Interviewer: The target is a Cro/C1-type HTH DNA-binding domain-containing protein from an unclassified Arthrobacter: MNKEPAQADNSADVEIADRIMHAMIVKGVNLKALSAETDISYSTLRRSLHQTRDDRRSFSIQELCRIAGALNTPASTLLPDDMAVRSAA

The starting nanobody, numbered sequentially, is: EVQLVESGGGVVQPGGSLRLSCVASRIKVSHYVMAWYRQTPGNQRDWLATITTSGNIFYADSVKGRFTVSRDNAKNTVYLQMNSLRPEDTALYYCRDYLADYWGQGTLVTVSS

Folding the sequences together gives this model.
Amino acid sequence: MNKEPAQADNSADVEIADRIMHAMIVKGVNLKALSAETDISYSTLRRSLHQTRDDRRSFSIQELCRIAGALNTPASTLLPDDMAVRSAA
Amino acid sequence: EVQLVESGGGVVQPGGSLRLSCVASRIKVSHYVMAWYRQTPGNQRDWLATITTSGNIFYADSVKGRFTVSRDNAKNTVYLQMNSLRPEDTALYYCRDYLADYWGQGTLVTVSS
Repeated sequence: MNKEPAQADNSADVEIADRIMHAMIVKGVNLKALSAETDISYSTLRRSLHQTRDDRRSFSIQELCRIAGALNTPASTLLPDDMAVRSAA
Repeated sequence: EVQLVESGGGVVQPGGSLRLSCVASRIKVSHYVMAWYRQTPGNQRDWLATITTSGNIFYADSVKGRFTVSRDNAKNTVYLQMNSLRPEDTALYYCRDYLADYWGQGTLVTVSS
């Protein structure tokens, strides 16, 4: 049927990575701090956030929840609008 | 190695406009989340604006309506158009790919009162 949960299409993975990096930028959280707070290794985070696709991996739901917690933001803010609750008008 | 070079700074009178450029090497700016910051002496850097790979743009409240981010993929350049400049916009301006984990030299903007 469909691919495994970790096999989201490229645009969804790109947008999730974009939103994580934007939240990090706004909150002043660098990659080392995010790694420490989430207990996800620095190399894993960098690979998952890097835009080249050779070794990129999708984040699991558990990883996304840990990242959202570390950034003190709802997990839905890290998802593309078509996968997240639509923002109020 | 990745390099980002800011330019376009200068001296301008209040109410004036400037366009800053950020030219990238060894990466495609369209493939990364790019951001603009500014810094005054003795202060932490302030985030100003973000442009994502999907084209979403976010602004800090202090510059919303006056500053505009755009991207020219053919020139591998991100721009910051600054209008209605005020003396408090005087600062050293930086662009950044957040994964780069370094700061360039920046470009100085001075708005004389």

Designer: Every structure and every effect on binding here is computed rather than measured.

Interviewer: What happens with Y32T+T50L+F58V, in CDR1 and CDR2?

Designer: The nanobody is expected to be a weaker binder. Originally, its Tyr32 rests against target His50, while Thr50 and Phe58 meet target His22, Thr50 through a hydrogen bond. The mutant has no reliable placement, so I can't single out a cause.

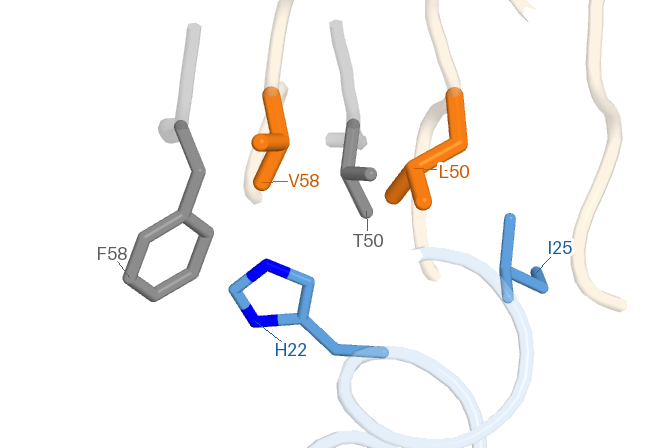
T50L and F58V beside target His22 and Ile25, with old side chains gray, new ones orange and target residues blue. Each close-up shows one of several predicted models, with close polar atoms joined by dashes; the text counts only contacts that most of the models share.

Interviewer: And T52H alone, in CDR2?

Designer: A weaker binder is expected again. Binder Thr52 lies against target Asp18. A histidine ring may be awkward there, but the complex is too uncertain to tell.

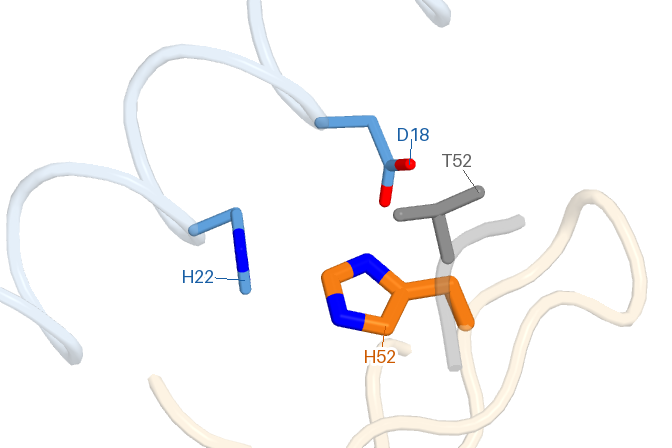
T52H with target Asp18 and His22.

Interviewer: How does A35M+Y98D fare?

Designer: It is expected to be a far weaker binder. Ala35 in CDR1 touches target Ile25. Tyr98 in CDR3 covers target Met24, Ile25, Val29 and Asn30, hydrogen-bonding to the Met24 and Val29 backbones. The new arrangement is unresolved, but a charge on that greasy patch could be costly, as could crowding by methionine.

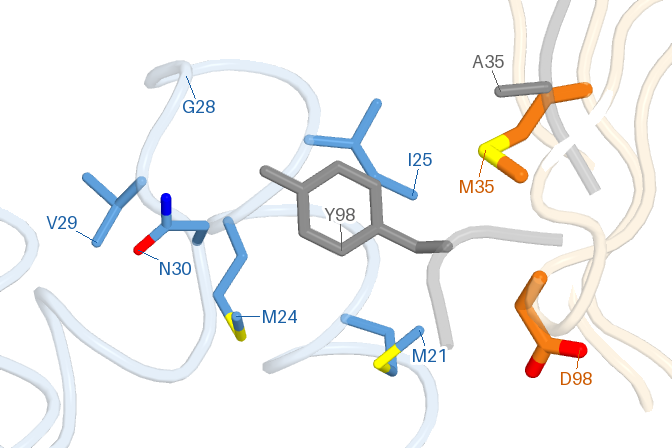
Y98D and A35M near target Met21, Met24 and Ile25.

Interviewer: What about Y32N+F58K?

Designer: The prediction is a weaker binder. Lys58 still meets target His22, but Asn32 loses the tyrosine's contact with target His50. Either lost aromatic ring could matter.

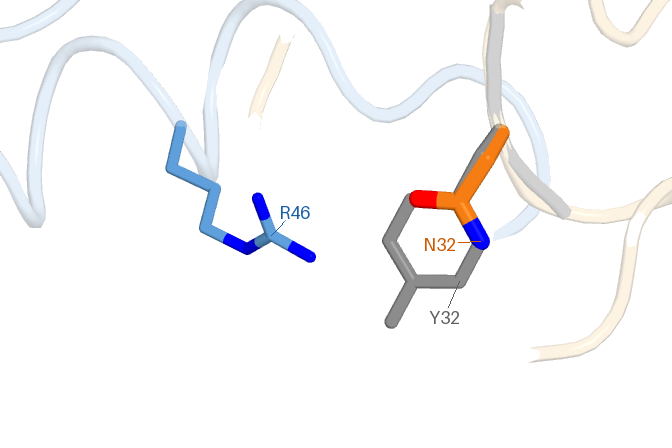
Y32N near target Arg46, with the old binder laid onto the new pose.

Interviewer: Where does F58D+Y98N lead?

Designer: To a binder expected to be weaker, despite new hydrogen bonds from Asp58 to target His22 and binder Ser54 to target Glu15. Asn98 touches target Met21 and Ile25 but gives up Met24, Val29 and Asn30. Perhaps the polar gains can't repay the lost ring contacts.

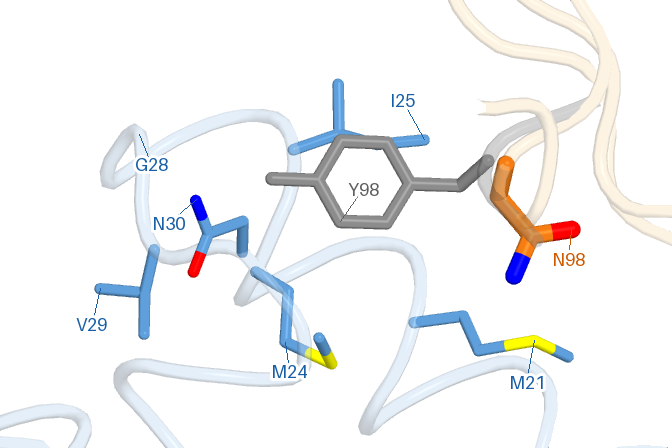
Y98N with target Met21, Met24, Ile25 and Val29.

Interviewer: And F58N+L99Y?

Designer: That pair is also expected to make a weaker binder. Leu99 in CDR3 nestles among target Met21, Leu49 and His50. Tyrosine may fit poorly, but the ring against target His22 goes too, and no dependable structure separates the effects.

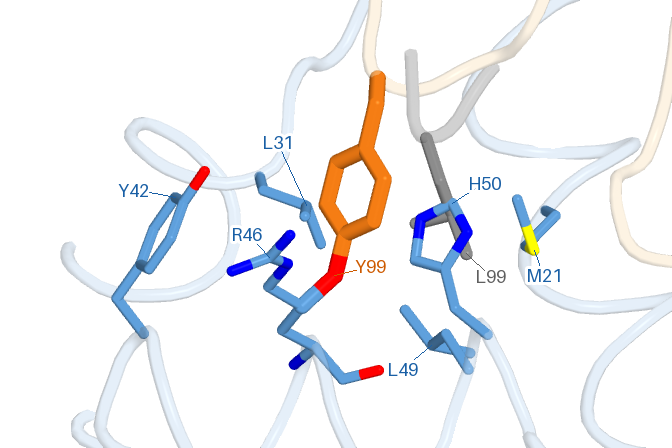
L99Y among target Met21, Leu49 and His50.

Interviewer: What does T50I do?

Designer: It is expected to give a stronger binder, and becomes the working design. Position 50 trades its hydrogen bond to target His22 for contact with target Ile25, while binder Tyr98 loses its bond to the target's Met24 backbone. I infer that isoleucine's nonpolar fit outweighs those bonds.

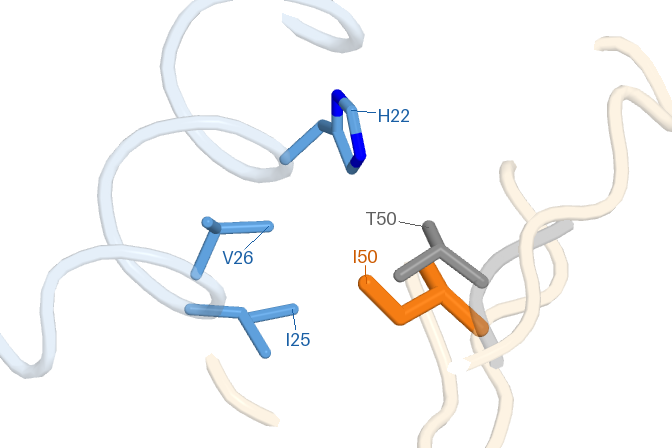
T50I beside target His22, Ile25 and Val26.

Interviewer: On that background, Y32W+Y98Q?

Designer: Expect a weaker binder. Trp32 touches target His50 and Gln51, without the hydrogen bond Tyr32 makes to His50 in the working design. Gln98 keeps target Ile25 but loses Met24 and the Val29 backbone bond, plausibly covering the patch too thinly.

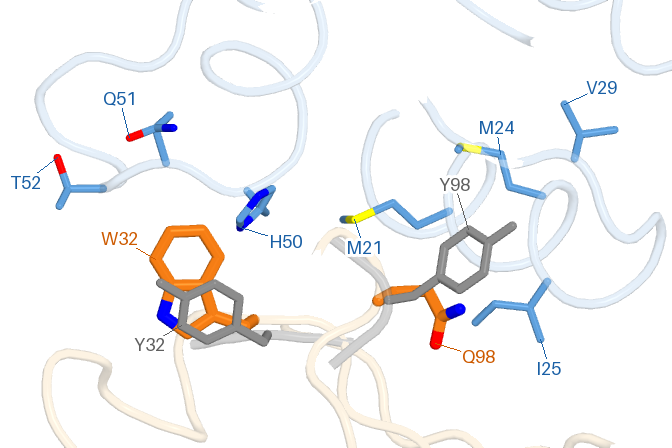
Y98Q and Y32W with target Met24, Ile25, His50 and Gln51.

Interviewer: How about Y32D+F58Y+L99F?

Designer: This is predicted to be a weaker binder. Tyr58 stays on target His22, and Phe99 adds target Leu31 but loses a backbone hydrogen bond to target Arg46. Asp32 lets go of target His50, and binder Thr53 and Ser54 each lose a bond to target Asp18. Those losses may outweigh the extra packing.

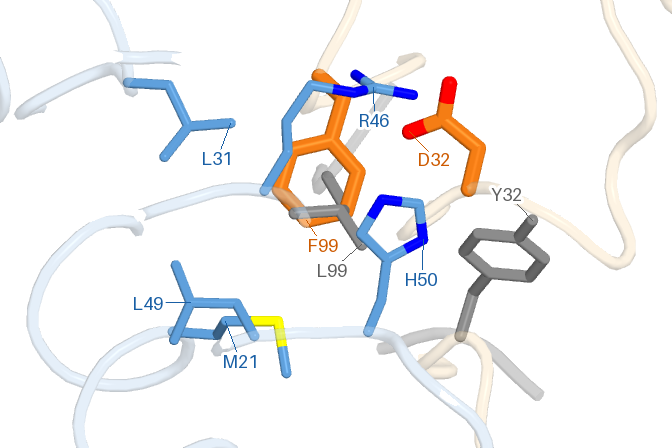
L99F and Y32D near target Leu31, Arg46 and His50.

Interviewer: And F58Y+Y98F?

Designer: A stronger binder is expected, so both mutations join the working design. Tyr58 lies against target His22 as phenylalanine did. Phe98 forfeits the hydrogen bond to target Val29, but adds Met21 to Met24 and Ile25. A purely nonpolar ring seems suited to that helical face, though this round can't divide the credit.

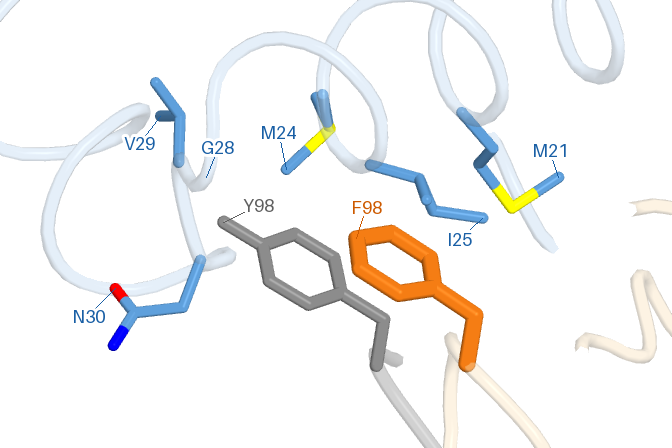
Y98F against target Met21, Met24 and Ile25.

Interviewer: What if F98Y restores the hydroxyl?

Designer: The result is expected to be a weaker binder, so Phe98 stays. The bond to the target's Val29 backbone returns and the Met21 contact disappears. This isolates position 98, suggesting that covering Met21 is worth more than that bond.

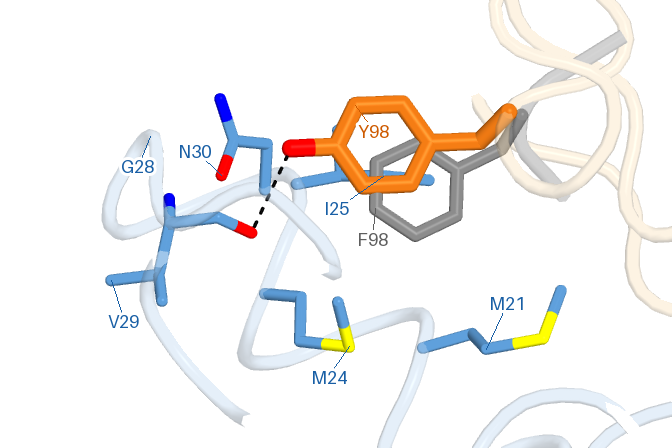
F98Y with target Met21, Met24, Ile25 and Val29.

Interviewer: What comes of I50P+F98R+L99G?

Designer: A far weaker binder is expected, with no trustworthy docking. Together, the original side chains cover target Met21, His22, Met24, Ile25, Leu49 and His50. Proline may distort the strand, arginine brings charge and glycine removes a side chain, so any could contribute.

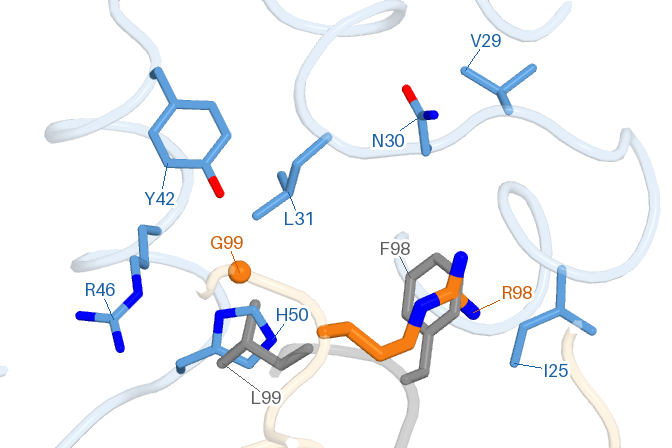
F98R and L99G near target Ile25, Leu31 and His50.

Interviewer: And I57Y, in CDR2?

Designer: It is expected to bind about equally well, and isn't kept. Neither side chain makes lasting contact with the target, which probably explains the indifference.

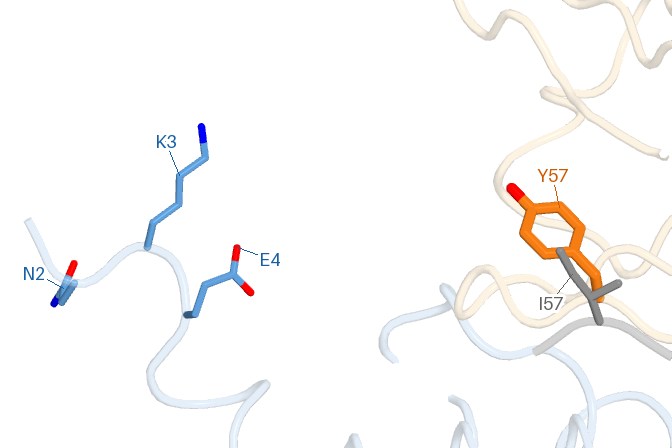
I57Y with target Asn2, Lys3 and Glu4.

Interviewer: How does S30G+I50Y+F98W turn out?

Designer: It is expected to be a much weaker binder. Position 30 in CDR1 stays out of contact. Tyr50 adds a hydrogen bond to target His22, and Trp98 reaches target Leu49. But the nanobody shifts, its Thr52 leaving target Asp18 and its His31 leaving target Thr52. The larger rings may push it out of register.

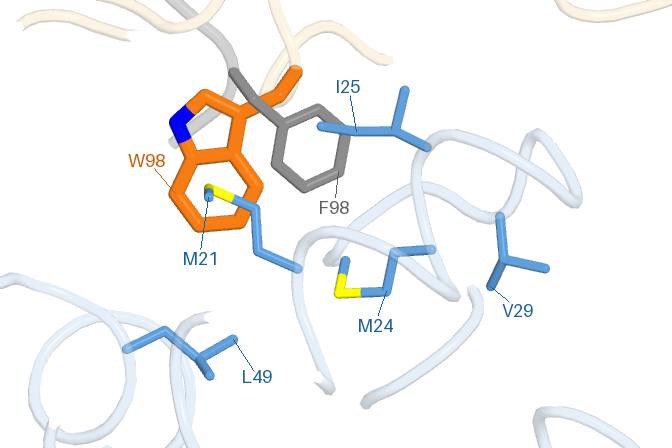
F98W with target Met21, Met24, Ile25 and Leu49.

Interviewer: What about H31Q+T52R+I57L?

Designer: Predicted binding is essentially unchanged, so the working design stands. Gln31 touches target Thr52 as histidine did, and Leu57 stays clear. Arg52 hydrogen-bonds to target His22 instead of Asp18, but approaches the like-charged Arg19. Binder Asp101 gains a bond to target Tyr42, while binder Ser54 loses one to target Asp18. Gains and losses may cancel.

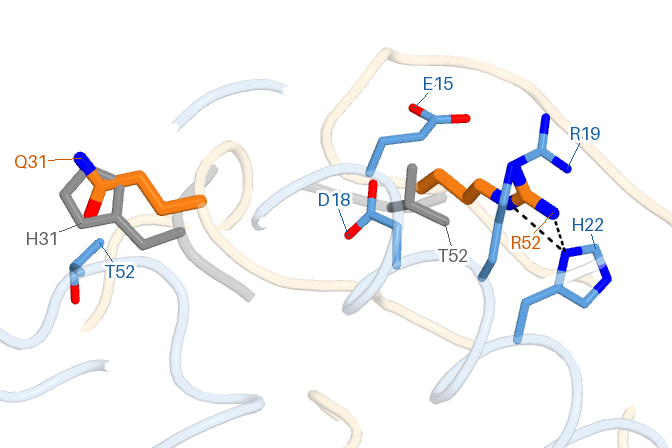
T52R and H31Q with target Asp18, Arg19, His22 and Thr52.

Interviewer: And K28L+V33T+T53A, across CDR1 and CDR2?

Designer: These are expected to make a stronger binder, and are kept. Position 28 remains out of contact, and Thr33 meets target Met21 as valine did. Ala53 surrenders threonine's hydrogen bonds to target Asp18 and only grazes target Thr52. The nanobody shifts: its His31 backbone now bonds to target His50 and Thr52, and its Asn56 to target Asp18, though Ser54 loses its backbone bond there. This reseating may explain the gain, but no single mutation can be credited.

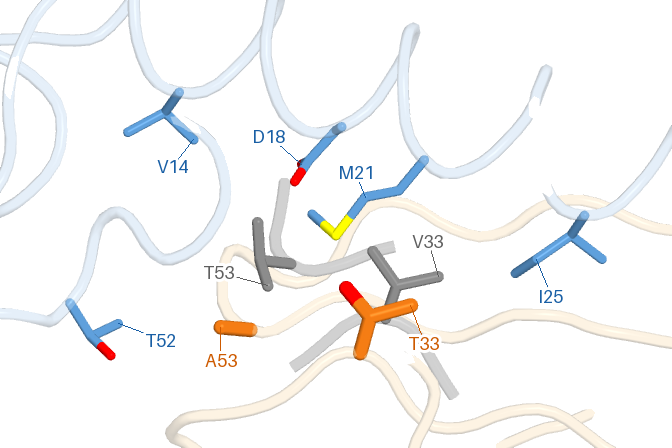
V33T and T53A near target Asp18, Met21 and Thr52.

Interviewer: Which design is best overall?

Designer: The one carrying K28L+V33T+T50I+T53A+F58Y+Y98F. It has a confidently modelled interface and is expected to be a far stronger binder than the start.

Its sequence is: EVQLVESGGGVVQPGGSLRLSCVASRILVSHYTMAWYRQTPGNQRDWLAIITASGNIYYADSVKGRFTVSRDNAKNTVYLQMNSLRPEDTALYYCRDFLADYWGQGTLVTVSS

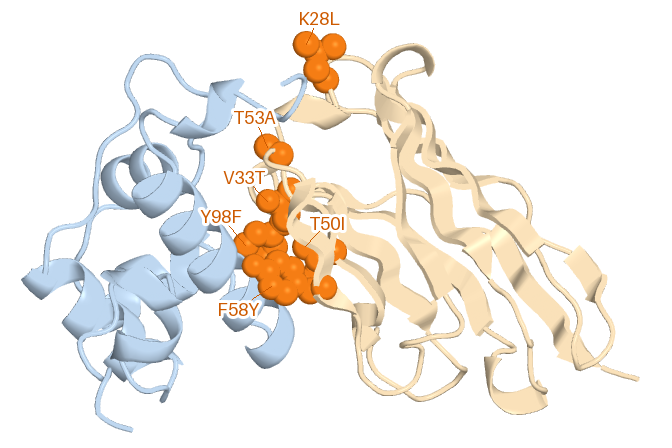
The whole final complex, target pale blue and binder pale orange, with side chains that differ from the start as orange spheres.

Interviewer: So what does this target want from a binder?

Designer: The predictions favor nonpolar cover for the helical face bearing target Met21, Met24, Ile25 and Val26. Binder Ile50 and Phe98 have the clearest support, each beating a residue that offers a hydrogen bond. Framework Trp47 covers target Ile25 and Val26, while Leu99 sits among target Met21, Leu31, Leu49 and His50.

Around that core, they favor aromatic rings at binder positions 32 and 58, against target His50 and His22 respectively, though that evidence comes from combined mutations. Small polar side chains serve the acidic edge: binder Thr52, Ser54 and Asn56 bond to target Asp18, and Asn56 also to Glu15. The binder's His31 backbone holds the target's His50 and Thr52 loop.

They disfavor histidine at binder position 52, and combinations that put polar or charged residues at 98, replace Tyr32 or Leu99, or enlarge 50 and 98 together. Here, extra hydrogen bonds and bulk are not expected to help when the nonpolar fit or the hold on target Asp18 suffers.